The target is an AIG2 family protein from bacteria, possibly one domain of a longer chain.

Target sequence: MSEVIYYGAYGSNLLRERFLVYIKGGVYEGKKYEGCRDKTEPVDMGWMYVPYRLYFAKSSSRWENKGVAFLSCEKEKNPEFYSVIRLWKITVEQFYDIQEQEGESWYDHILELGEKDGVKIKTITGRWTNEIQSPSEKYLKVIEKGLKETTNWDDEKIRVYLRKFLQKGIF

Starting binder, a 66-residue minibinder: SAEAIVIQIQAELYEDPDFDIEAFLEQQSEAELRSLIEAKRRGELPFAMLGYDKLIAFLQRRLGAR

Here is the predicted structure of the unmutated complex.
Amino acid sequence: MSEVIYYGAYGSNLLRERFLVYIKGGVYEGKKYEGCRDKTEPVDMGWMYVPYRLYFAKSSSRWENKGVAFLSCEKEKNPEFYSVIRLWKITVEQFYDIQEQEGESWYDHILELGEKDGVKIKTITGRWTNEIQSPSEKYLKVIEKGLKETTNWDDEKIRVYLRKFLQKGIF
Amino acid sequence: SAEAIVIQIQAELYEDPDFDIEAFLEQQSEAELRSLIEAKRRGELPFAMLGYDKLIAFLQRRLGAR
């Protein structure tokens, strides 16, 4: 009897191939993942805009010492900077097993994103708006593939969306 | 644009779950509503958005009234 939630993916986990590594385990970009205790595959519940701003921060040795994605923990007042999330239906146990697999302690904050049809929407982020850093091209390509898979947007729309969050001084 | 309308609906529903989507949509221009219909046909509307069923029902009634 596993309680379910919607995991709100906003970064590389927009891409099913990438997200499944956290569930099933395996090797991704040179790192071994144990996977969740429960290997049941997630269910794609679609996508939505949320009032939290995507940004890139920190310096990931896995991603060319460039930034990785976070959602701001402060609610965004300007709707033009709302972010896309993909909803993955998983169990609560899987949600915490995913957080456990983050190698750095950067993803230490669980953010409530809302509720849909009685199911809580949550994501995993951190508070790093004082350490803004542009992502690598390789990392961005994973997010672009995830957005294309998620939204059916063409490449131009995806580029316009991501460019909003890459500008200097977004905070 | 279709995106702007969708985002406004989300902003309103995040603040007030009782926001009247239908009344809001009735106030939009014909050009804006055509943009929404086109986004729906292209599969570009966010499936998980708050108020999705009401938005789709509105657009279907509008098409049937043409």
């Amino acid at each position: 009897m596993s309680e379910v939630i919607y995991y709100g993916a906003y970064g590389s986990n927009l891409l099913r191939e990438r997200f499944l590594v956290y569930i099933k385990g395996g090797v991704y970009e040179g790192k071994k993942y144990e996977g969740c205790r429960d290997k049941t595959e997630p269910v794609d519940m679609g996508w939505m805009y949320v009032p939290y701003r995507l940004y890139f921060a920190k310096s990931s040795s896995r991603w060319e010492n460039k930034g990785v994605a976070f959602l701001s923990c402060e609610k965004e007042k300007n709707p033009e900077f709302y972010s896309v999330i993909r909803l993955w239906k998983i169990t609560v146990e899987q949600f915490y097993d995913i957080q456990e697999q983050e190698g750095e302690s950067w993803y230490d904050h669980i953010l409530e994103l809302g509720e849909k049809d009685g199911v809580k929407i949550k994501t995993i982020t951190g508070r790093w708006t004082n350490e803004i850093q542009s992502p690598s091209e390789k990392y961005l390509k994973v997010i672009e593939k995830g957005l294309k898979e998620t939204t059916n947007w063409d490449d131009e729309k995806i580029r316009v969306y991501l460019r909003k969050f890459l500008q200097k001084g977004i905070f | 644009s279709a995106e702007a309308i969708v985002i406004q609906i989300q902003a309103e529903l995040y603040e007030d779950p009782d926001f009247d989507i239908e009344a809001f949509l009735e106030q939009q221009s014909e050009a804006e509503l055509r943009s929404l219909i086109e986004a729906k046909r292209r599969g570009e509307l966010p499936f998980a958005m708050l108020g999705y069923d009401k938005l789709i029902a509105f657009l279907q009634r509008r098409l049937g009234a043409r």

Every structure and binding outcome discussed here is computed by a structure prediction model; none is measured.

## Step 1: positions 14, 46 and 50

Against the target, the Y14G + P46M + L50F form is predicted to perform far worse than the running best, which at this point is the starting design and stays so. In that design, binder Y14 on helix 1 packs against target V50 and P51, and its side chain hydrogen-bonds to the backbone of L113. In the binder's loop, P46 packs against target W47 and Y49, and L50 against M48. The model can't place the variant reliably, so there are no new contacts to read. Glycine has no side chain to replace tyrosine's contacts, which may be part of the problem, but the three mutations are not separated.

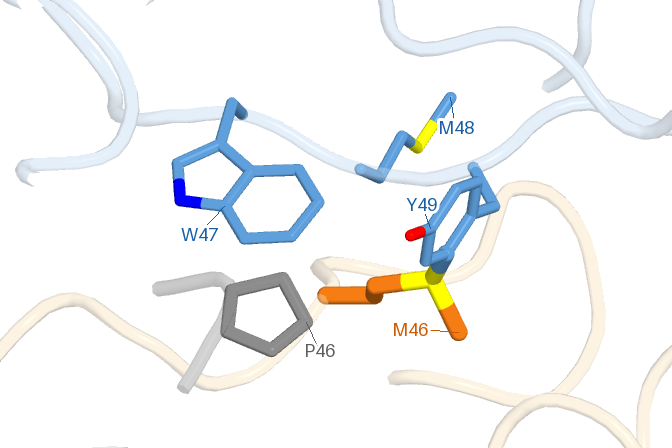
Close-up of P46M, with the old side chain in gray, the new one in orange and target residues W47, M48 and Y49 in blue. Only one of the repeated predictions is pictured each time, with dashes for its possible hydrogen bonds; the discussion ignores those that don't recur across predictions.

## Step 2: positions 11, 45 and 50

Here A11S + L45R + L50V is predicted to lower binding by a large margin, so the starting design remains the running best. Binder A11, on helix 1, packs against target P79 and Y82. L45, in the loop, has only slight contact with W47, while L50 packs against M48. The variant has no dependable predicted pose. One possible reason is that serine puts a polar group where alanine made a small nonpolar contact, though L45R or L50V could matter as much.

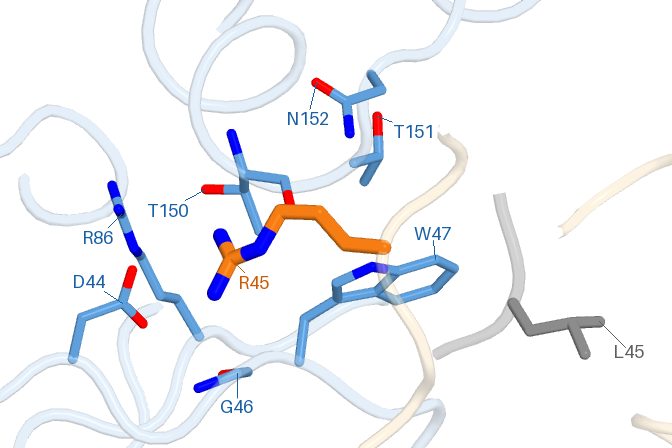
Close-up of L45R, laid onto the earlier design's pose, with target residues including W47, T151 and N152.

## Step 3: positions 3, 44 and 48

The complex formed by the target and the binder bearing E3L + E44I + A48R is likely much looser than with the running best, again the starting design. Binder E3, on helix 1, hydrogen-bonds to target Y49 and forms a salt bridge with K157. E44 lightly touches W47, T151, N152 and W153. A48 packs against G46, W47, L87 and K116, and shares a backbone-to-backbone hydrogen bond with W47. The variant's pose is too uncertain to show what replaces these contacts. Leucine has no charge to pair with K157, which may contribute to the loss.

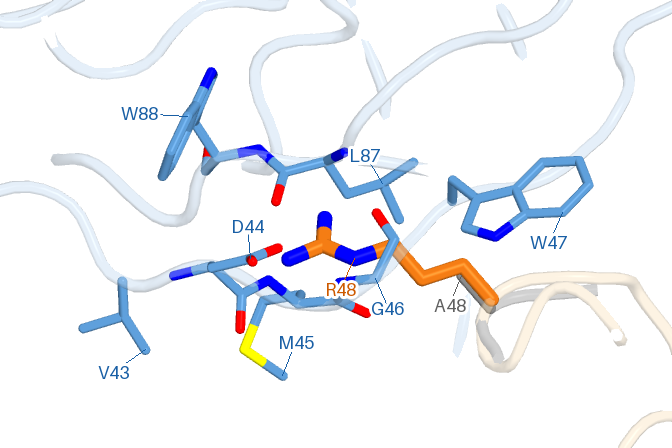
Close-up of A48R, laid onto the earlier design's pose, with target residues including G46, W47 and L87.

## Step 4: positions 47, 48 and 49

In the F47Y + A48W + M49Q variant, recognition of the target is predicted to be far poorer than in the running best, and the starting design is kept. All three positions lie in the binder's loop. F47 packs against target G46 and shares a backbone-to-backbone hydrogen bond with W47. A48 makes the contacts described in step 3, and M49 only grazes W47, M48 and K116. No trustworthy pose emerges for the variant, and the contacts don't tell us which mutation is responsible.

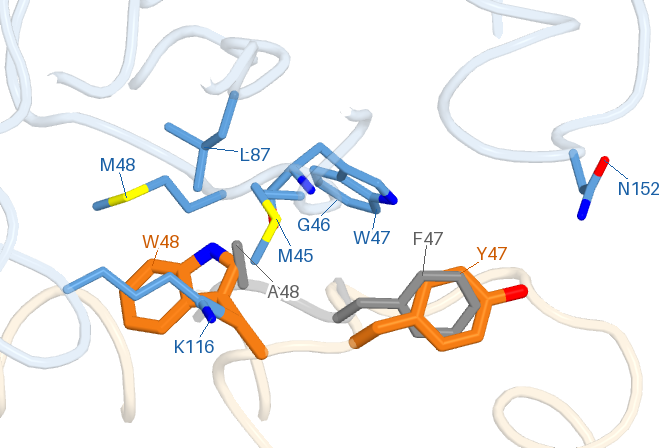
Close-up of A48W and F47Y, with target residues including G46, W47, L87 and K116.

## Step 5: positions 3, 14 and 45

Against the target, the E3W + Y14F + L45W form is predicted to perform far worse than the running best, still the starting design. This time the new contacts can be read. Binder W3 keeps a hydrogen bond to target Y49 and packs against Y49 and E80, but the salt bridge with K157 is gone. F14 packs against M48, V50 and P51, without the hydrogen bond to the L113 backbone. W45 touches W47 as lightly as leucine did. Elsewhere, binder E15 loses its salt bridge with K75, and the G43 backbone loses its hydrogen bond to N152. Tryptophan is uncharged, so it can't replace the pairing with K157; that is a likely part of the cost.

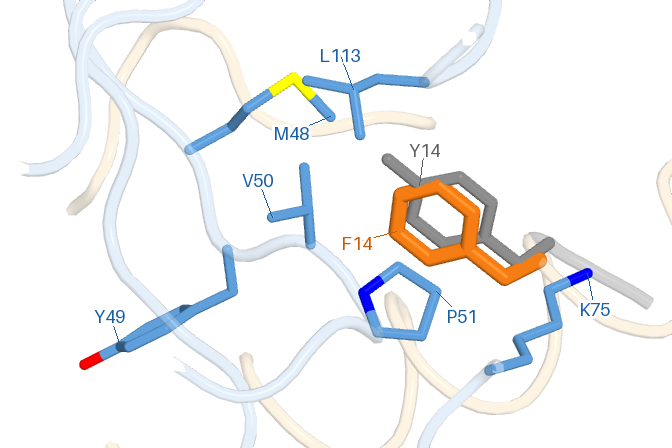
Close-up of Y14F, with target residues including M48, V50, P51 and L113.

## Step 6: positions 11, 45 and 48

Here A11D + L45K + A48S is predicted to lower binding by a large margin, leaving the starting design as the running best. Binder A11 sits against target P79 and Y82, L45 at the edge of W47, and A48 against G46, W47, L87 and K116. The model gives no reliable arrangement for the variant. A charged aspartate probably suits the contact with P79 and Y82 less well than a small nonpolar alanine, but the other two mutations can't be ruled out.

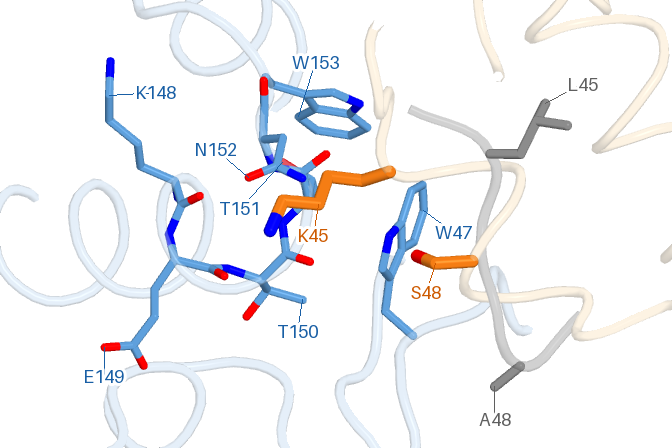
Close-up of A48S and L45K, laid onto the earlier design's pose, with target residues including W47, E149, N152 and W153.

## Step 7: positions 3, 7 and 46

The complex formed by the target and the binder bearing E3D + I7P + P46G is likely tighter than with the running best. All three mutations are carried forward. Binder D3 keeps the salt bridge with target K157 and also packs against it, though the hydrogen bond to Y49 is no longer seen. At position 7, on helix 1, isoleucine packed against Y49, P79 and Y82; proline keeps the first two. G46 retains only a light touch on W47, where proline had packed against W47 and Y49.

Around them, Q10 gains contact with Y49 and Y82, and Y14 with Y82. E15 loses its salt bridge with K75, and A48 its backbone hydrogen bond with W47. Aspartate's negative charge plausibly preserves the pairing with K157, but the contacts don't single out the source of the gain.

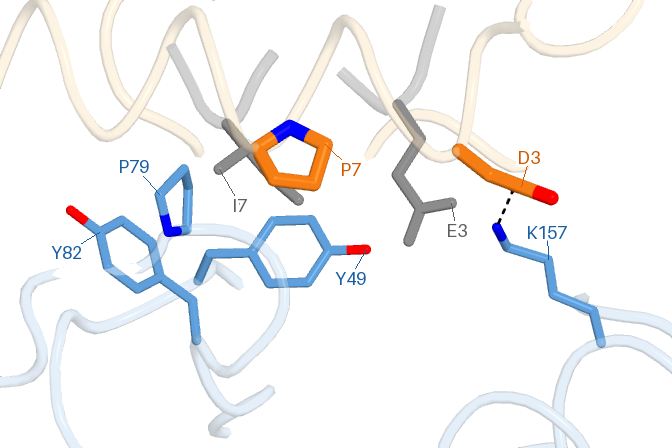
Close-up of I7P and E3D, with target residues Y49, P79, Y82 and K157.

## Step 8: positions 7 and 47

In the P7L + F47E variant, recognition of the target is predicted to be improved over the running best, so L7 and E47 join D3 and G46. Binder L7 packs against target Y49, P79 and Y82, where proline reached only Y49 and P79. At position 47, phenylalanine packed against M45 and G46; glutamate packs against G46 and shares a backbone-to-backbone hydrogen bond with W47. Next door, A48 regains its own backbone hydrogen bond with W47 and packs against L87, while losing G46. D3 no longer packs against K157, nor Q10 against Y49. Leucine's larger nonpolar side chain may help through Y82, but the two mutations are not isolated.

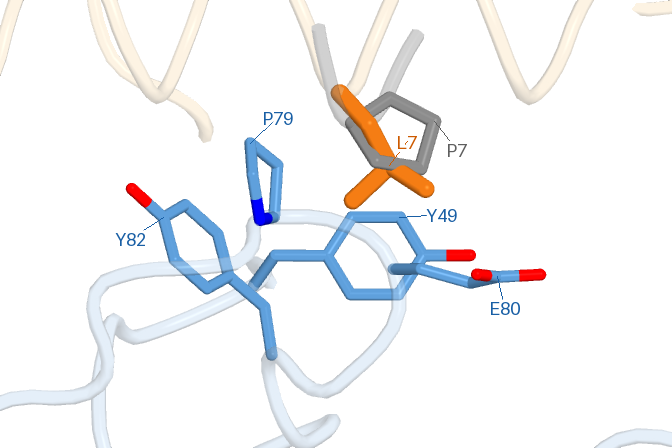
Close-up of P7L, with target residues Y49, P79, E80 and Y82.

## Step 9: positions 7, 48 and 50

Against the target, the L7P + A48G + L50F form is predicted to perform about on a par with the running best, which stays as it was. Binder P7 gives up Y82 but keeps target Y49 and P79. G48 retains the backbone hydrogen bond with W47 but loses the packing against W47, L87 and K116. F50 still packs against M48 and adds I121.

Y14 shifts too: its side chain now hydrogen-bonds to the backbone of L113 rather than that of Y49, and it packs against M48 but not V50. The M49 backbone gains a hydrogen bond to K116, while A11 loses P79. Phenylalanine's larger side chain may offset some of the lost packing.

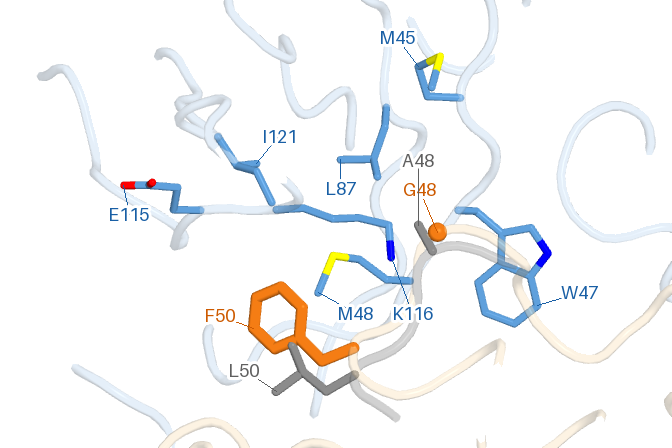
Close-up of A48G and L50F, with target residues including W47, M48, L87, K116 and I121.

## Step 10: positions 3, 7 and 46

Here D3W + L7I + G46V is predicted to lower binding by a large margin, and the design from step 8 remains the running best. Its D3 hydrogen-bonds to target Y49 and forms a salt bridge with K157, L7 packs against Y49, P79 and Y82, and G46 lightly touches W47. With the variant, the model can't settle on a pose. Tryptophan again lacks the charge needed to pair with K157, a plausible contributor among three untested individually.

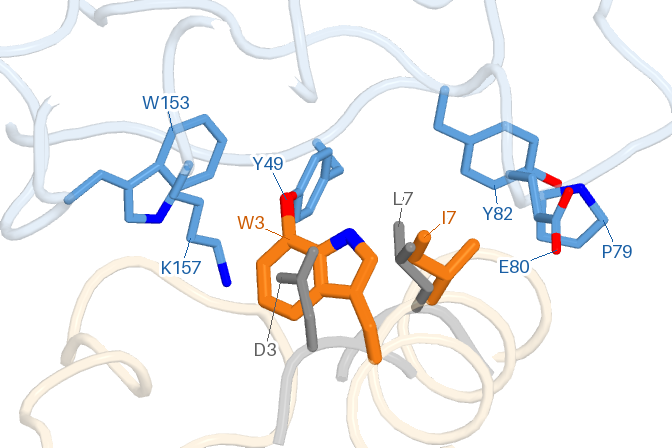
Close-up of L7I and D3W, with target residues including Y49, P79, Y82 and K157.

## Step 11: positions 46 and 48

The complex formed by the target and the binder bearing G46L + A48E is likely much looser than with the running best, which is unchanged. Binder G46 makes only a light contact with target W47. A48 packs against W47, L87 and K116 and shares a backbone hydrogen bond with W47. No credible pose is predicted for the variant. Leucine is far bulkier than glycine, which may be hard to accommodate beside W47, but A48E could equally be at fault.

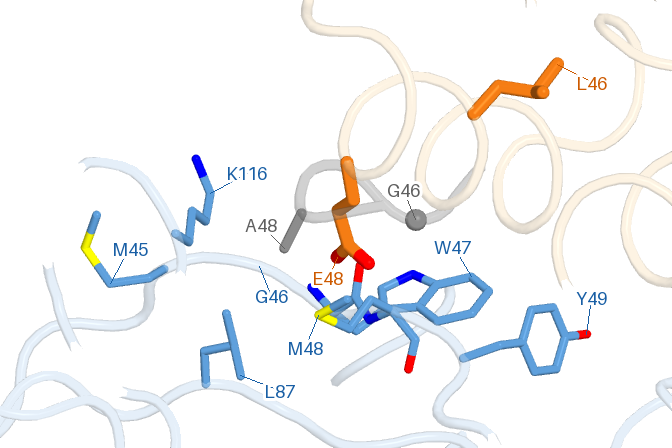
Close-up of A48E and G46L, laid onto the earlier design's pose, with target residues including W47, L87 and K116.

## Step 12: positions 42 and 47

In the R42Y + E47M variant, recognition of the target is predicted to be far poorer than in the running best, which is kept. Binder R42, on helix 3, only brushes target N152. E47 packs against G46 and shares a backbone hydrogen bond with W47. The predicted placement is unreliable, and the known contacts don't explain so large a loss.

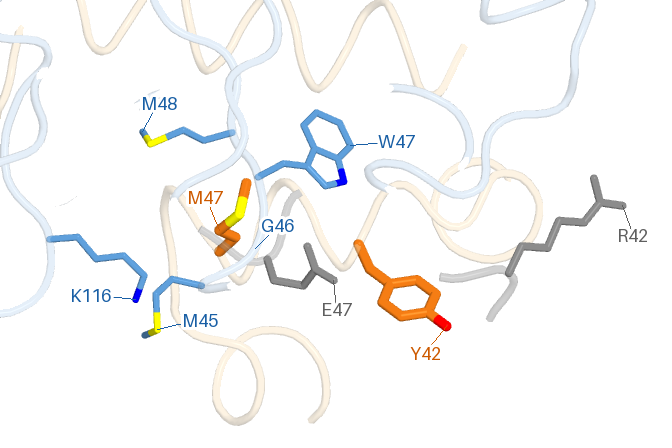
Close-up of E47M and R42Y, laid onto the earlier design's pose, with target residues including G46, W47 and K116.

## Step 13: positions 7, 14 and 48

Against the target, the L7I + Y14R + A48Y form is predicted to perform far worse than the running best, so nothing is carried forward. Binder I7 keeps all three of leucine's contacts: target Y49, P79 and Y82. R14 keeps only P51, losing V50, Y82 and the hydrogen bond to the Y49 backbone. Y48 hydrogen-bonds to the backbone of M45 and packs against M45, G46, L87 and K116, but loses W47. G43's backbone hydrogen bond to N152 and L50's contact with M48 also disappear. R14 lies near K75, and repulsion between their positive charges may contribute.

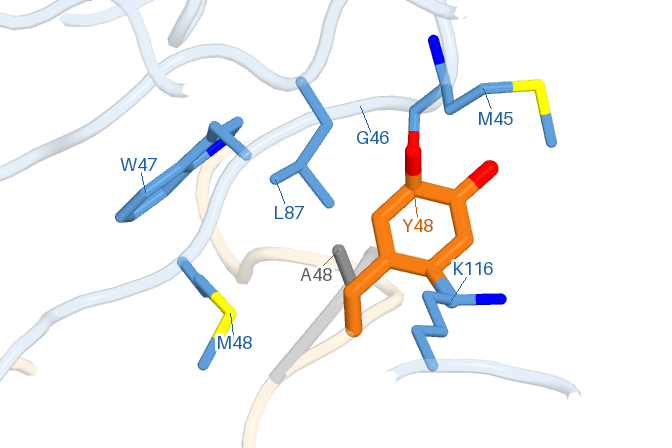
Close-up of A48Y, with target residues including M45, G46, L87 and K116.

## Step 14: positions 47 and 48

Here E47V + A48F is predicted to keep binding roughly steady, and the running best is retained. Binder V47 has only light contact with target M45, G46 and W47, without glutamate's backbone hydrogen bond. F48 keeps its backbone hydrogen bond with W47 and packs against Y6, M45, M48, L87 and K116. Q10 also gains contact with Y49. The large aromatic side chain at 48 may compensate for what is lost at 47.

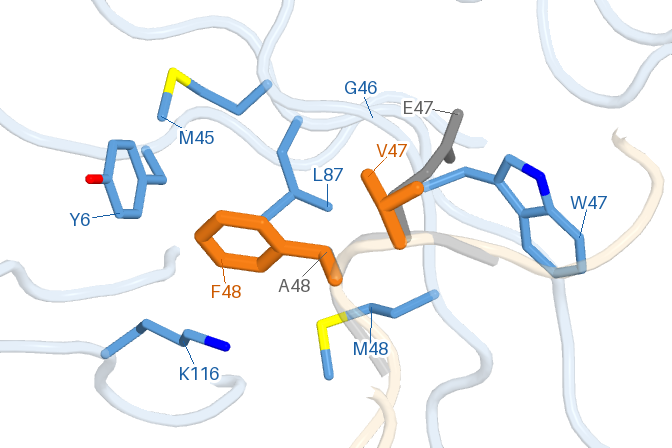
Close-up of A48F and E47V, with target residues including Y6, M45, W47, L87 and K116.

## Step 15: positions 7, 14 and 44

The complex formed by the target and the binder bearing L7F + Y14W + E44K is likely looser than with the running best, which stands. Binder F7 keeps target Y49 and P79 but loses Y82. W14 retains the hydrogen bond to the Y49 backbone and the packing against V50, P51 and Y82, and adds M48.

E44 had packed against N152 and W153. K44 packs against T150, T151 and N152; its backbone hydrogen-bonds to W47 and its side chain to the backbone of E149. Elsewhere, D3 packs against K157 but loses the salt bridge, V6 loses Y49, and A11 loses Y82, while Q10 gains Y49. The lost charge pairing at K157 may outweigh the new contacts.

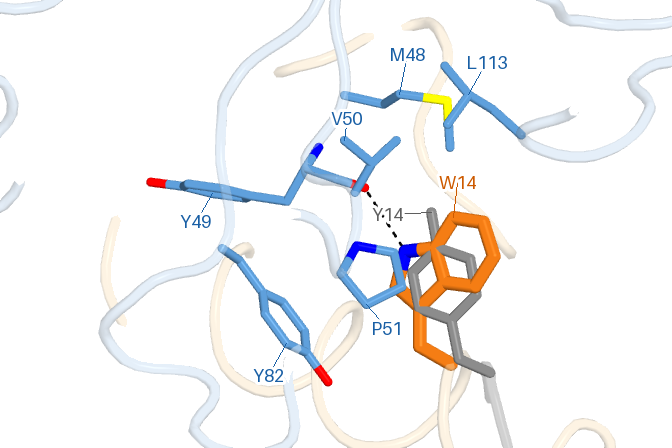
Close-up of Y14W, with target residues including M48, Y49, V50, P51 and Y82.

## Step 16: positions 3, 7 and 44

In the D3Y + L7K + E44K variant, recognition of the target is predicted to be poorer than in the running best, which is unchanged. Binder Y3 packs against target W47, Y49, W153 and K157 and hydrogen-bonds to W153, but the salt bridge with K157 is gone. K7 keeps Y49, P79 and Y82 and adds a salt bridge with E80, though it also lies near the like-charged K164. K44 still packs against N152 and W153, and its side chain hydrogen-bonds to the backbone of N152.

A11 loses P79, and Y14 loses Y82 and exchanges its hydrogen bond to the Y49 backbone for one to the L113 backbone. Tyrosine offers more surface at position 3 but no negative charge, which may explain part of the loss.

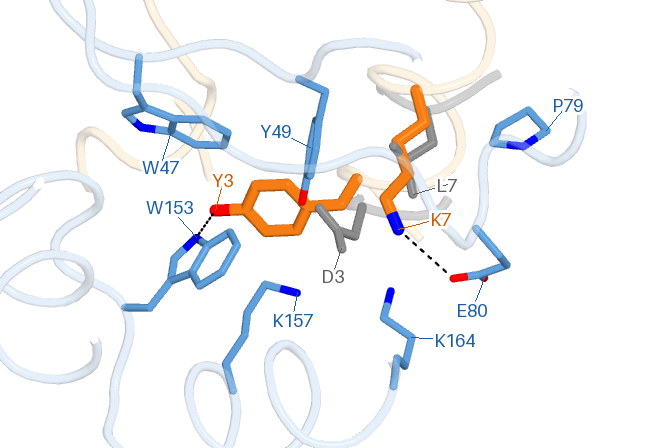
Close-up of L7K and D3Y, with target residues including Y49, E80, W153, K157 and K164.

## Step 17: positions 10, 15 and 44

Against the target, the Q10E + E15Q + E44N form is predicted to perform far worse than the running best, so none of it is kept. Binder E10 packs against target Y49 and its side chain hydrogen-bonds to that residue's backbone, whereas Q10 packed against Y82. Q15 has no lasting contact, where E15 had lightly touched K75. N44 keeps N152 but loses W153, and the neighboring G43 backbone loses its hydrogen bond to N152. Asparagine is shorter than glutamate, which may account for the lost reach at 44, but hardly for the whole decline.

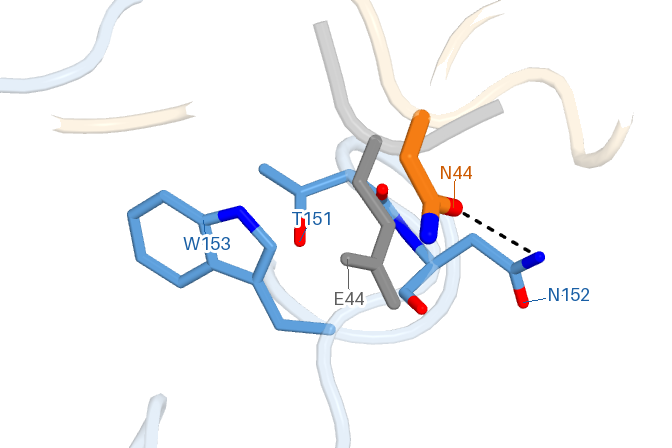
Close-up of E44N, with target residues T151, N152 and W153.

## The overall best

The best design is the one reached in step 8. It differs from the start by E3D + I7L + P46G + F47E and is predicted to bind far better.

Final binder: SADAIVLQIQAELYEDPDFDIEAFLEQQSEAELRSLIEAKRRGELGEAMLGYDKLIAFLQRRLGAR

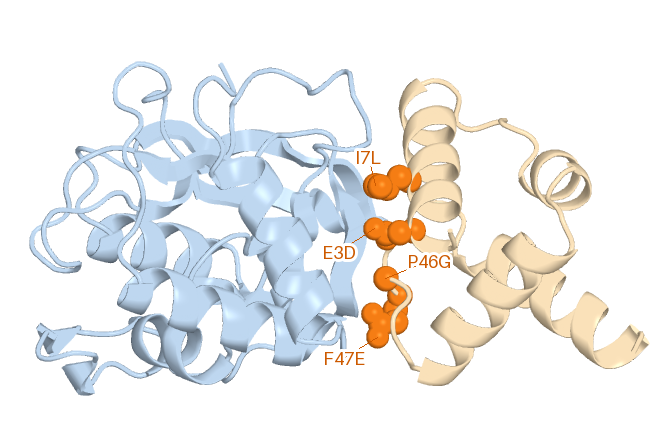
The whole final complex, with the target in pale blue, the binder in pale orange and the side chains that differ from the start as orange spheres.

## What this target wants from a binder

The predictions favor a helix 1 that combines one acidic residue with a nonpolar and aromatic face. Position 3 should carry aspartate or glutamate to pair with target K157; every uncharged replacement appears in a losing set. Position 7 favors a nonpolar side chain against Y49 and P79. Leucine also reaches Y82, yet a set containing proline does about as well. Position 11 favors small, nonpolar alanine beside P79 and Y82, since the sets with serine or aspartate both fare far worse. Position 14 favors tyrosine, which combines packing near V50 and P51 with a side-chain hydrogen bond to the target's backbone. Glycine, phenylalanine, arginine and tryptophan all occur in losing sets.

In the loop, position 46 favors glycine; proline serves in the start, but sets with methionine, valine or leucine fare far worse. Position 47 is more forgiving, as phenylalanine, glutamate and valine all appear in workable designs. At 48, alanine is the safe choice. Glycine and phenylalanine hold up in company, both keeping the backbone hydrogen bond with W47, while sets with charged residues, serine, tyrosine or tryptophan do not. Position 50 favors a nonpolar side chain against M48, and position 44 is best left as glutamate near N152 and W153.

The things to avoid, then, are losing the negative charge facing K157, placing a positive charge near K75, and adding bulk at 46. Because every step combines mutations, these are leanings rather than proven single-residue effects.